Engineering an antibody Fv against toxin HicA

Target, toxin HicA from Coriobacteriia: MVKRREVIDCLRRAGLHPTGGTNHEHWTDGTHFTQVPRHREISNQLFARIKRQAGITDETRDDEHVLHG

Starting Fv, numbered sequentially along each chain: VH: EVQLVESGGGLVQPGGSLRLSCAASGFSLNTFGVHWVRQAPGKGLEWVASIYVRFGITSYADSVKGRFTISADTSKNTAYLQMNSLRAEDTAVYYCARRPGGGIGLRAFFGYWGQGTLVTVSS VL: DIQMTQSPSSLSASVGDRVTITCRASQSSDYGLAWYQQKPGKAPKLLIYSDSKLYSGVPSRFSGSRSGTDFTLTISSLQPEDFATYYCQQKDPDSPSVTFGQGTKVEIK

Modelled complex:
């Protein structure tokens, strides 16, 4: 389990911002989209899915080539 | 290669209207958002508006809300800035810009810019 | 609202000089800070992102650093092509909005 605050910090550092949503908060950077539950704690499996949807990997780099094209 | 080309600038009277175009190539507006940033003569840069076509999201600076409308035609891969009720303080070079496509940290910044189009609002 | 104050507003320097430009933010940001270079009649070019990382194709004489809310762009040995205006920039954490500093003009001495 991870704290929701840690998930949000991860998304902000990746350049995503909130865009609304009622039960789940919607996050985007204009290319990627993910949803974050409003629970205090989020499962590690769900956090991994959120990162994948946000275009964040374990090897996330500032390398433009990952998304170029 | 990624390119952005602005057009449609010109001289317009206060209270008038003008539509700017940002023609995109080398990428799809369905994949990357487009942002308008302006620069008044001898002044700094000011963010104006953004459109994320993929998600149907538009955002505007407070200084232009209710007067400017950002839109896109994906079949032409072109974004537009419709400017109504123009004022002298809207006089600026208008750039369209896109974020780099890369990893964390790059997504908050503008890596690609057009050459700009000049809008002059004067009697 | 994040306010960005650049200093100095202008400076005169010679080729080969070490140049330092400072940007002070009114509050911290988790997004990092970018630096742009702009020459007259041209669009800005991204130089530095995430406080200190060089964008693709940017010469290594450019570097960035951060101490709290103070951010620094350094040009270790000024070249003729570096005479330009430099802007810092941060993104709003909750929207697509960005804020730029007022700019620092680097002129030939």
């Amino acid at each position: 389990m991870v704290k929701r605050r840690e998930v949000i910090d991860c998304l902000r550092r990746a350049g995503l911002h909130p865009t609304g949503g009622t039960n789940h908060e919607h996050w985007t950077d204009g290319t990627h989209f993910t949803q974050v539950p409003r629970h205090r704690e989020i499962s590690n499996q769900l956090f991994a899915r959120i990162k994948r949807q946000a275009g964040i990997t374990d090897e996330t780099r500032d390398d433009e080539h990952v998304l170029h094209g | 290669e990624v390119q952005l080309v602005e057009s449609g600038g010109g001289l317009v009277q206060p209270g008038g209207s003008l539509r700017l175009s940002c023609a995109a190539s080398g990428f799809s507006l369905n994949t990357f958002g487009v942002h308008w940033v302006r620069q008044a003569p001898g002044k700094g840069l000011e963010w104006v508006a953004s459109i994320y076509v993929r998600f149907g999201i538009t955002s505007y600076a407070d200084s232009v809300k209710g007067r400017f409308t950002i839109s896109a035609d994906t079949s032409k891969n072109t974004a537009y800035l419709q400017m109504n009720s123009l004022r002298a303080e809207d006089t600026a070079v208008y750039y369209c810009a896109r974020r780099p496509g890369g990893g964390i940290g790059l997504r908050a910044f503008f890596g690609y810019w057009g050459q700009g189009t000049l809008v002059t609002v004067s009697s | 609202d994040i306010q960005m104050t650049q200093s100095p507003s202008s400076l005169s320097a010679s080729v080969g000089d070490r140049v330092t430009i400072t940007c002070r933010a009114s509050q911290s940001s988790d997004y990092g800070l970018a630096w742009y270079q702009q020459k007259p009649g041209k669009a800005p070019k991204l130089l530095i992102y995430s406080d200190s990382k060089l964008y693709s194709g940017v010469p290594s004489r450019f570097s960035g650093s951060r101490s709290g809310t103070d951010f620094t762009l350094t040009i270790s040995s000024l070249q003729p092509e570096d005479f330009a205006t430099y802007y810092c920039q941060q993104k709003d954490p909750d929207s697509p909005s960005v804020t730029f500093g007022q700019g620092t003009k680097v002129e030939i001495k």

All structures and outcomes below were computed, not measured, with each effect judged at the predicted interface.

Step 1. VH G102R, VH I104F and VL Y49H together ranked far below the starting design, which remained the working design. In CDR-H3, VH I104 had packed against target A14, I56 and T60, while VH G102 grazed target R61, D63 and E64. Framework residue VL Y49 had no stable contact. The variant could not be placed with confidence, perhaps because the bulkier side chains crowded CDR-H3.

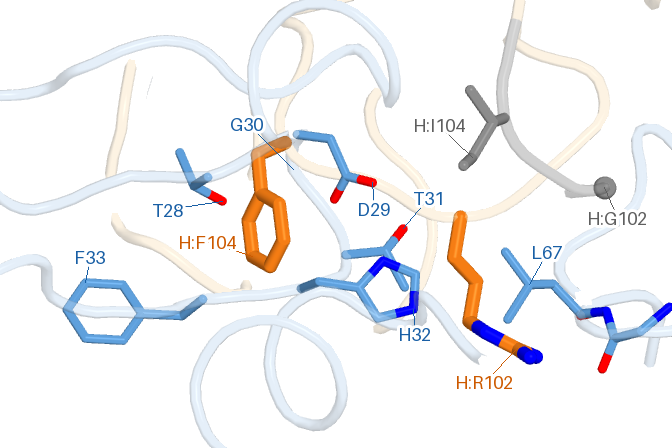
VH I104F and G102R, shown with target T28 and D29–F33; in close-ups, old side chains are gray, new ones orange and target residues blue. In every panel, a dashed line is a polar contact in that particular model; only those that persist from model to model count as bonds in the text.

Step 2. With VH G101Y and G103D, predicted affinity rose, and both were kept. VH G101 had only brushed target E64, whereas the tyrosine packed against E64 and L67. VH D103 just reached target T60, where the glycine had no steady partner. The added aromatic surface was a plausible source of the gain, although neither mutation was tested alone.

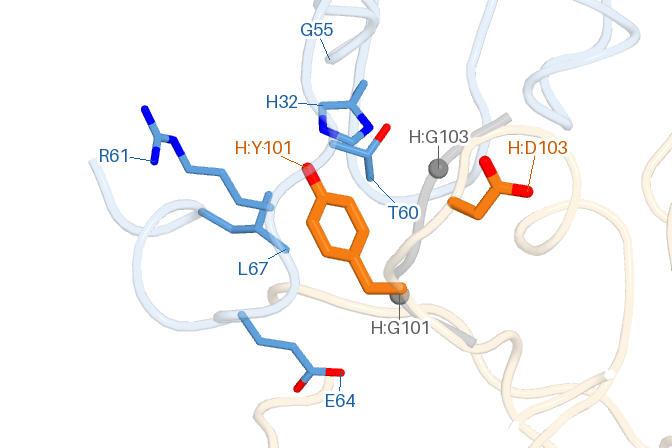
VH G101Y and G103D, shown with target T60, E64 and L67.

Step 3. Pairing VH F55T with VH R107Y brought a large predicted loss. VH F55, in CDR-H2, had lain against the target stretch from G30 to F33. VH R107, in CDR-H3, had packed on target A14 and hydrogen-bonded to the G55 backbone. No reliable pose emerged. Threonine offers much less packing surface, and tyrosine lacks arginine's charge and flexibility, so either could have mattered.

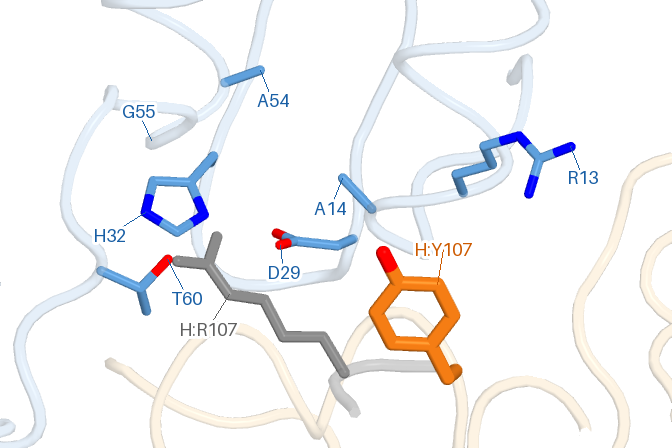
VH R107Y, shown with target A14, D29 and G55.

Step 4. VH F55L and R107F also ranked far lower than the working design, with no dependable pose. Leucine kept VH position 55 hydrophobic but gave up the flat ring that had covered target G30–F33. Phenylalanine's side chain could not replace the hydrogen bond from VH R107 to target G55. Hydrophobic character alone appeared insufficient for this pair.

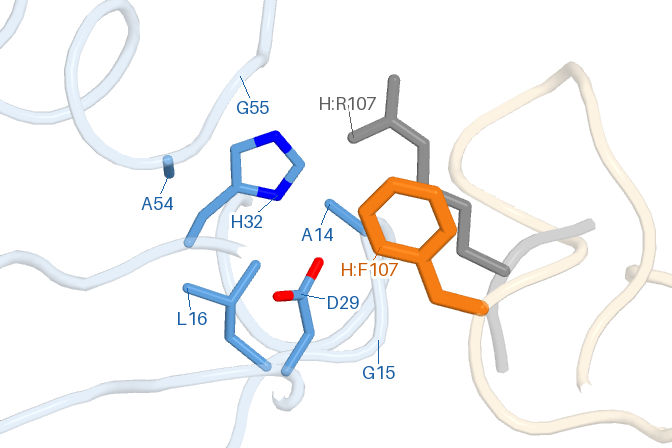
VH R107F, shown with target A14, A54 and G55.

Step 5. VH T31A, VL Y31E and VL S95R made predicted affinity fall sharply, and the pose became uncertain. In CDR-H1, VH T31 had formed a backbone hydrogen bond with target T31 and packed on L67. VL Y31, in CDR-L1, had rested against target R12, and VL S95, in CDR-L3, had skimmed H17. Glutamate might seem a natural partner for arginine, but it removed a ring that may have been valuable for packing.

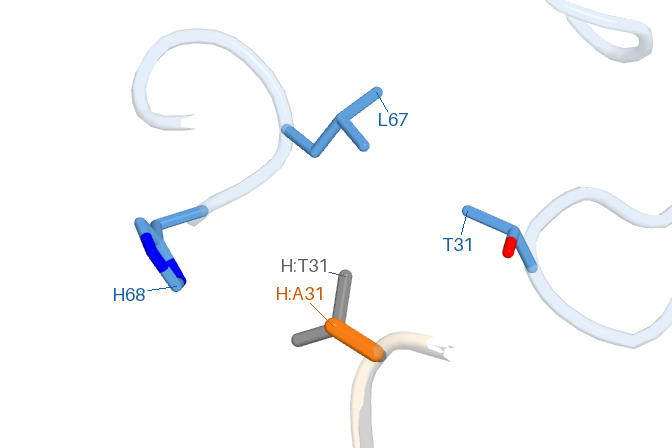
VH T31A, shown with target T31, L67 and H68.

Step 6. The combination of VH Y101F and VL P96L produced a large predicted loss and no trustworthy pose. VH Y101 had packed on target E64 and L67, and VL P96 on target H17. The first mutation removed only a hydroxyl, while the second freed a constrained backbone in CDR-L3. An altered loop shape was one possible explanation.

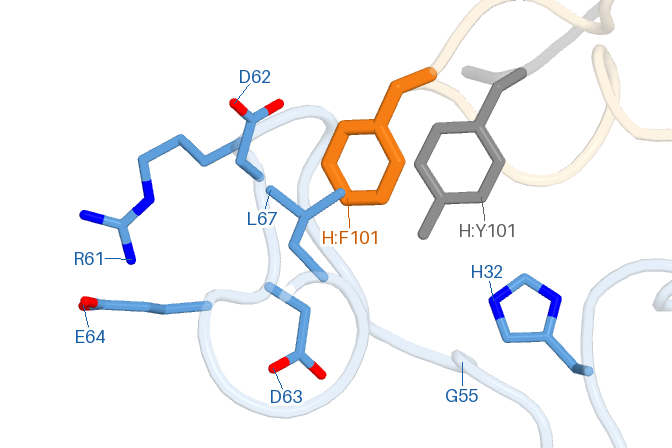
VH Y101F, shown with target H32, E64 and L67.

Step 7. VH R98G with VL D94E ranked lower. Glycine abolished the salt bridge from VH R98 to target E64, whereas VL E94 preserved both the salt bridge to target R12 and the packing on P18. Elsewhere, VH R99 gained a hydrogen bond to the target D29 backbone, and VL D30 packed on target R13. These apparently failed to make up for losing the VH arginine, the likelier cause.

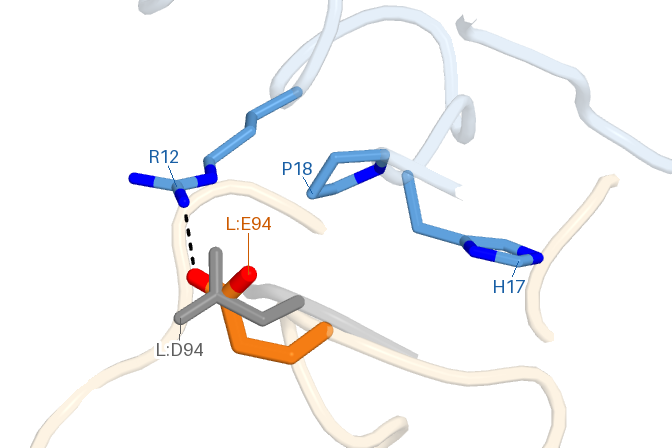
VL D94E, shown with target R12, H17 and P18.

Step 8. After VH R54L and VL S95R, predicted affinity fell steeply. VH R54, in CDR-H2, had hydrogen-bonded to the backbone of target T31, which a leucine side chain cannot do. VL S95R again put a long, charged residue where serine had scarcely met target H17. Without a credible pose, the two effects could not be separated.

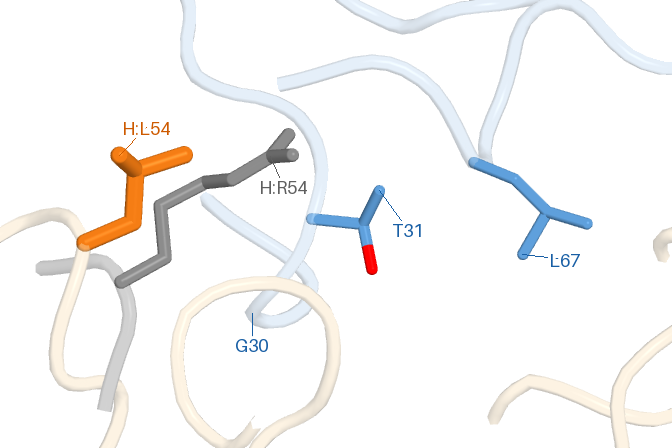
VH R54L, shown with target G30, T31 and L67.

Step 9. The triple mutation VH F32L, F55W and Y112S ranked far lower and gave no convincing complex. VH F32, in CDR-H1, had packed on target E64 and L67, while VH Y112 had no lasting contact. Tryptophan kept VH position 55 aromatic but may have been too large for the surface at target G30–F33. Smaller and larger replacements there had now both accompanied losses.

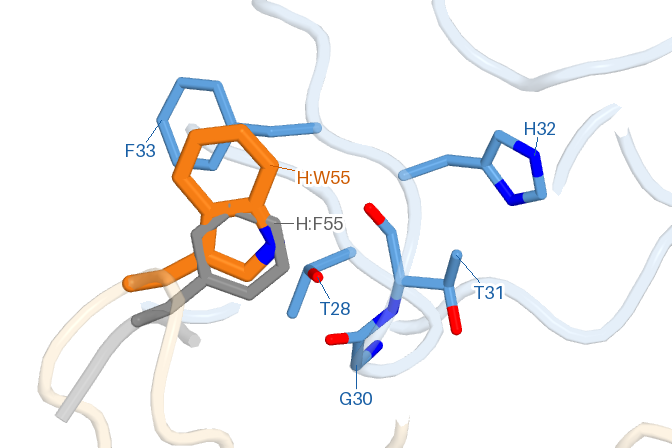
VH F55W, shown with target G30, T31, H32 and F33.

Step 10. A large predicted loss followed VH G105D and R107S, and the binding mode was unresolved. VH G105 had made only a glancing contact with target R13. Serine was probably too short to reach target A14 and the G55 backbone as VH R107 had, and the pair also made CDR-H3 more negative.

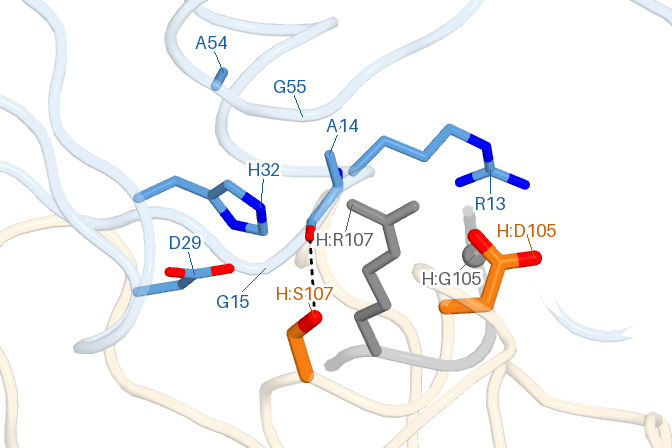
VH R107S and G105D, shown with target R13, A14 and G55.

Step 11. VH F27W, VH Y52D and VL S95T ranked far below the working design, with no secure pose. VH F27 and VL S95 had been marginal contacts, at target E64 and H17 respectively. VH Y52, in CDR-H2, had hydrogen-bonded to target H17 and packed on H17, T28, D29 and G30. Aspartate was the main suspect, since it removed that ring and introduced a negative charge near target D29.

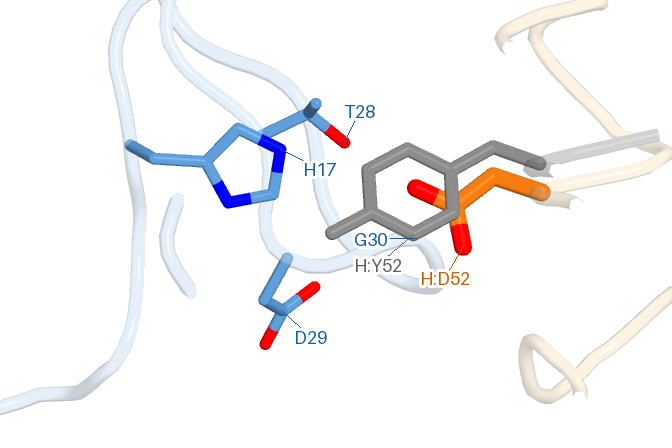
VH Y52D, shown with target H17, T28, D29 and G30.

Step 12. Predicted affinity fell heavily with VH I57M and R99L. VH I57, in CDR-H2, had packed on target T19, and VH R99 had no consistent target contact in the working design. The variant yielded no reliable pose, and these modest contacts did not explain so large a loss.

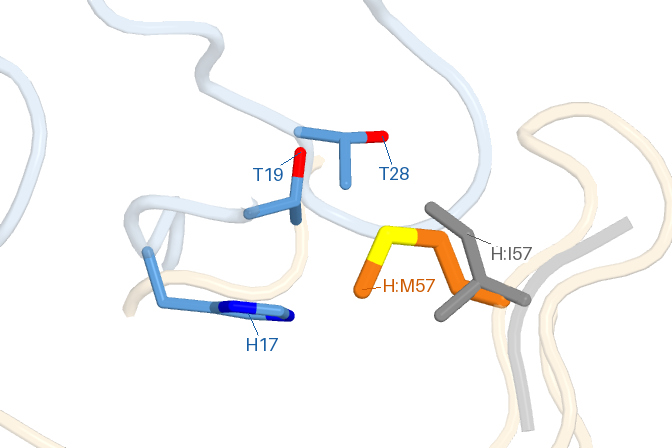
VH I57M, shown with target H17, T19 and T28.

Step 13. VH T31I, VH D103Q and VL D30Y gave a predicted loss. VH I31 kept the backbone hydrogen bond to target T31 but lost the packing on L67, and VH Q103 lost the faint contact with target T60. VL Y30 removed a like-charge pairing with target D9 and packed on D9 and R12, but the backbone hydrogen bond to R13 disappeared. The lost contacts may have outweighed the relief of repulsion.

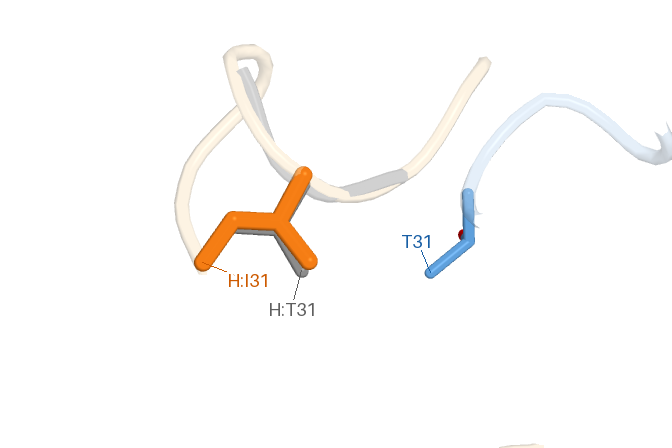
VH T31I, shown with target T31.

Step 14. The variant with VH I104P, G105D and A108S ranked higher and became the working design. Proline kept isoleucine's packing on target A14 and I56. VH D105, like the glycine, only grazed target R13, and VH S108 newly brushed target R12, R13 and G15. VL Y31 gained hydrogen bonds to target D9 and R12 and packing on D9, while VH Y52 lost its hydrogen bond to target H17. A stiffer CDR-H3 may have seated the Fv better. The tolerance of VH G105D here also pointed to VH R107S as the problem in step 10.

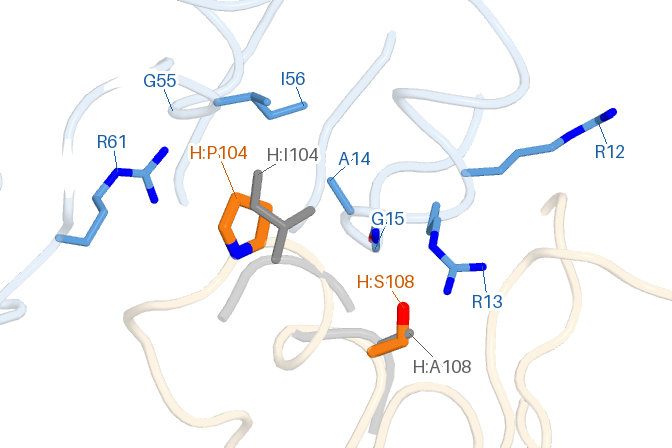
VH I104P and A108S, shown with target R12, R13, A14, G15 and I56.

Step 15. VH R99L, VH R107I and VL D94T led to a large predicted loss, leaving the pose undetermined. The two arginines had hydrogen-bonded to the target backbone, VH R99 at G15 and VH R107 at G55. VL D94 had formed a salt bridge with target R12 and packed on P18. Removing all these charged side chains probably stripped polar anchors from both chains.

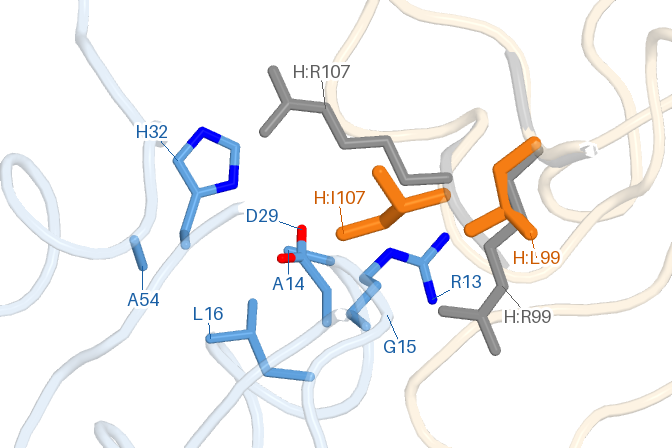
VH R107I and R99L, shown with target A14, G15 and D29.

Step 16. With VH F32S and VL V98A, predicted affinity rose, and both were retained. Serine gave up the packing of VH F32 on target E64 and L67 and only brushed target T31. VL position 98 had no steady contact before or after. VH Y52 regained its hydrogen bond to target H17, VH Y101 shifted from target H32 and E64 to T31, and VH R98 lost its salt bridge to target E64. These exchanges did not clearly explain the gain.

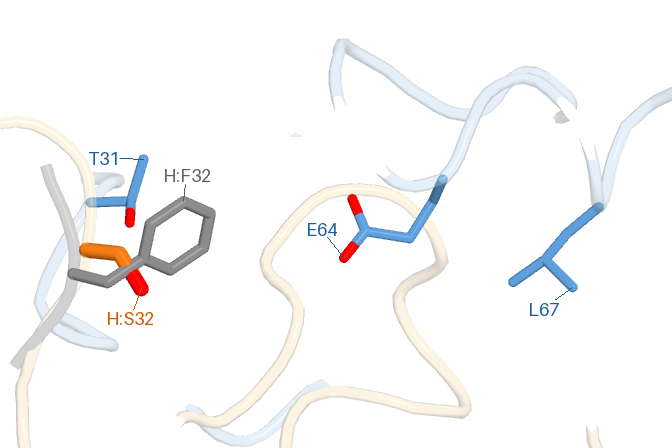
VH F32S, shown with target T31, E64 and L67.

The design from step 16 was the best overall, ranking far higher than the start with a confidently predicted interface. It carried VH F32S, G101Y, G103D, I104P, G105D and A108S, together with VL V98A.

Final Fv: VH: EVQLVESGGGLVQPGGSLRLSCAASGFSLNTSGVHWVRQAPGKGLEWVASIYVRFGITSYADSVKGRFTISADTSKNTAYLQMNSLRAEDTAVYYCARRPYGDPDLRSFFGYWGQGTLVTVSS VL: DIQMTQSPSSLSASVGDRVTITCRASQSSDYGLAWYQQKPGKAPKLLIYSDSKLYSGVPSRFSGSRSGTDFTLTISSLQPEDFATYYCQQKDPDSPSATFGQGTKVEIK

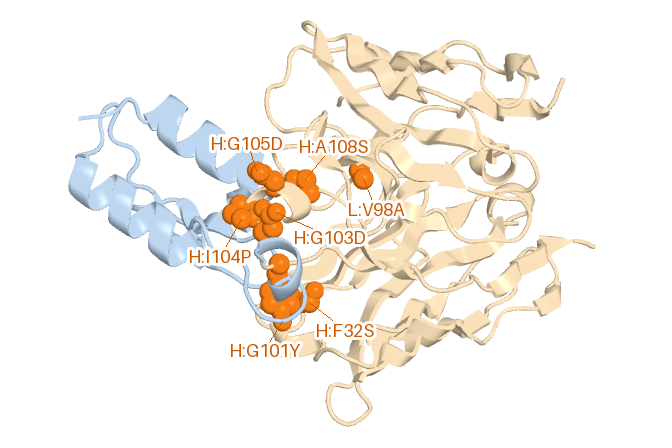
The final complex, with the target pale blue, the Fv pale orange and side chains that differed from the start as orange spheres.

For this target, the predictions favored aromatic packing around target H17 and T28–F33, supplied by VH Y52, F55 and Y101. They favored arginines able to reach backbone and acidic groups: VH R54 at target T31, VH R98 at target D63, and VH R107 at target D29, A54 and G55. Compact nonpolar side chains suited VH P104 against target A14 and I56, VH I57 against target T19, and VL P96 against target H17. Target R12 was best met by an acid at VL position 94 and by VL Y31, which also bonded to target D9.

The predictions argued against replacing VH F55 or R107, shrinking VH Y52, putting arginine at VL position 95, or removing the charge from VH R54, R98, R99 or VL D94. Gains came mainly from remodelling CDR-H3 while leaving those residues intact. Because every step combined mutations, these preferences remained inferences for any single position.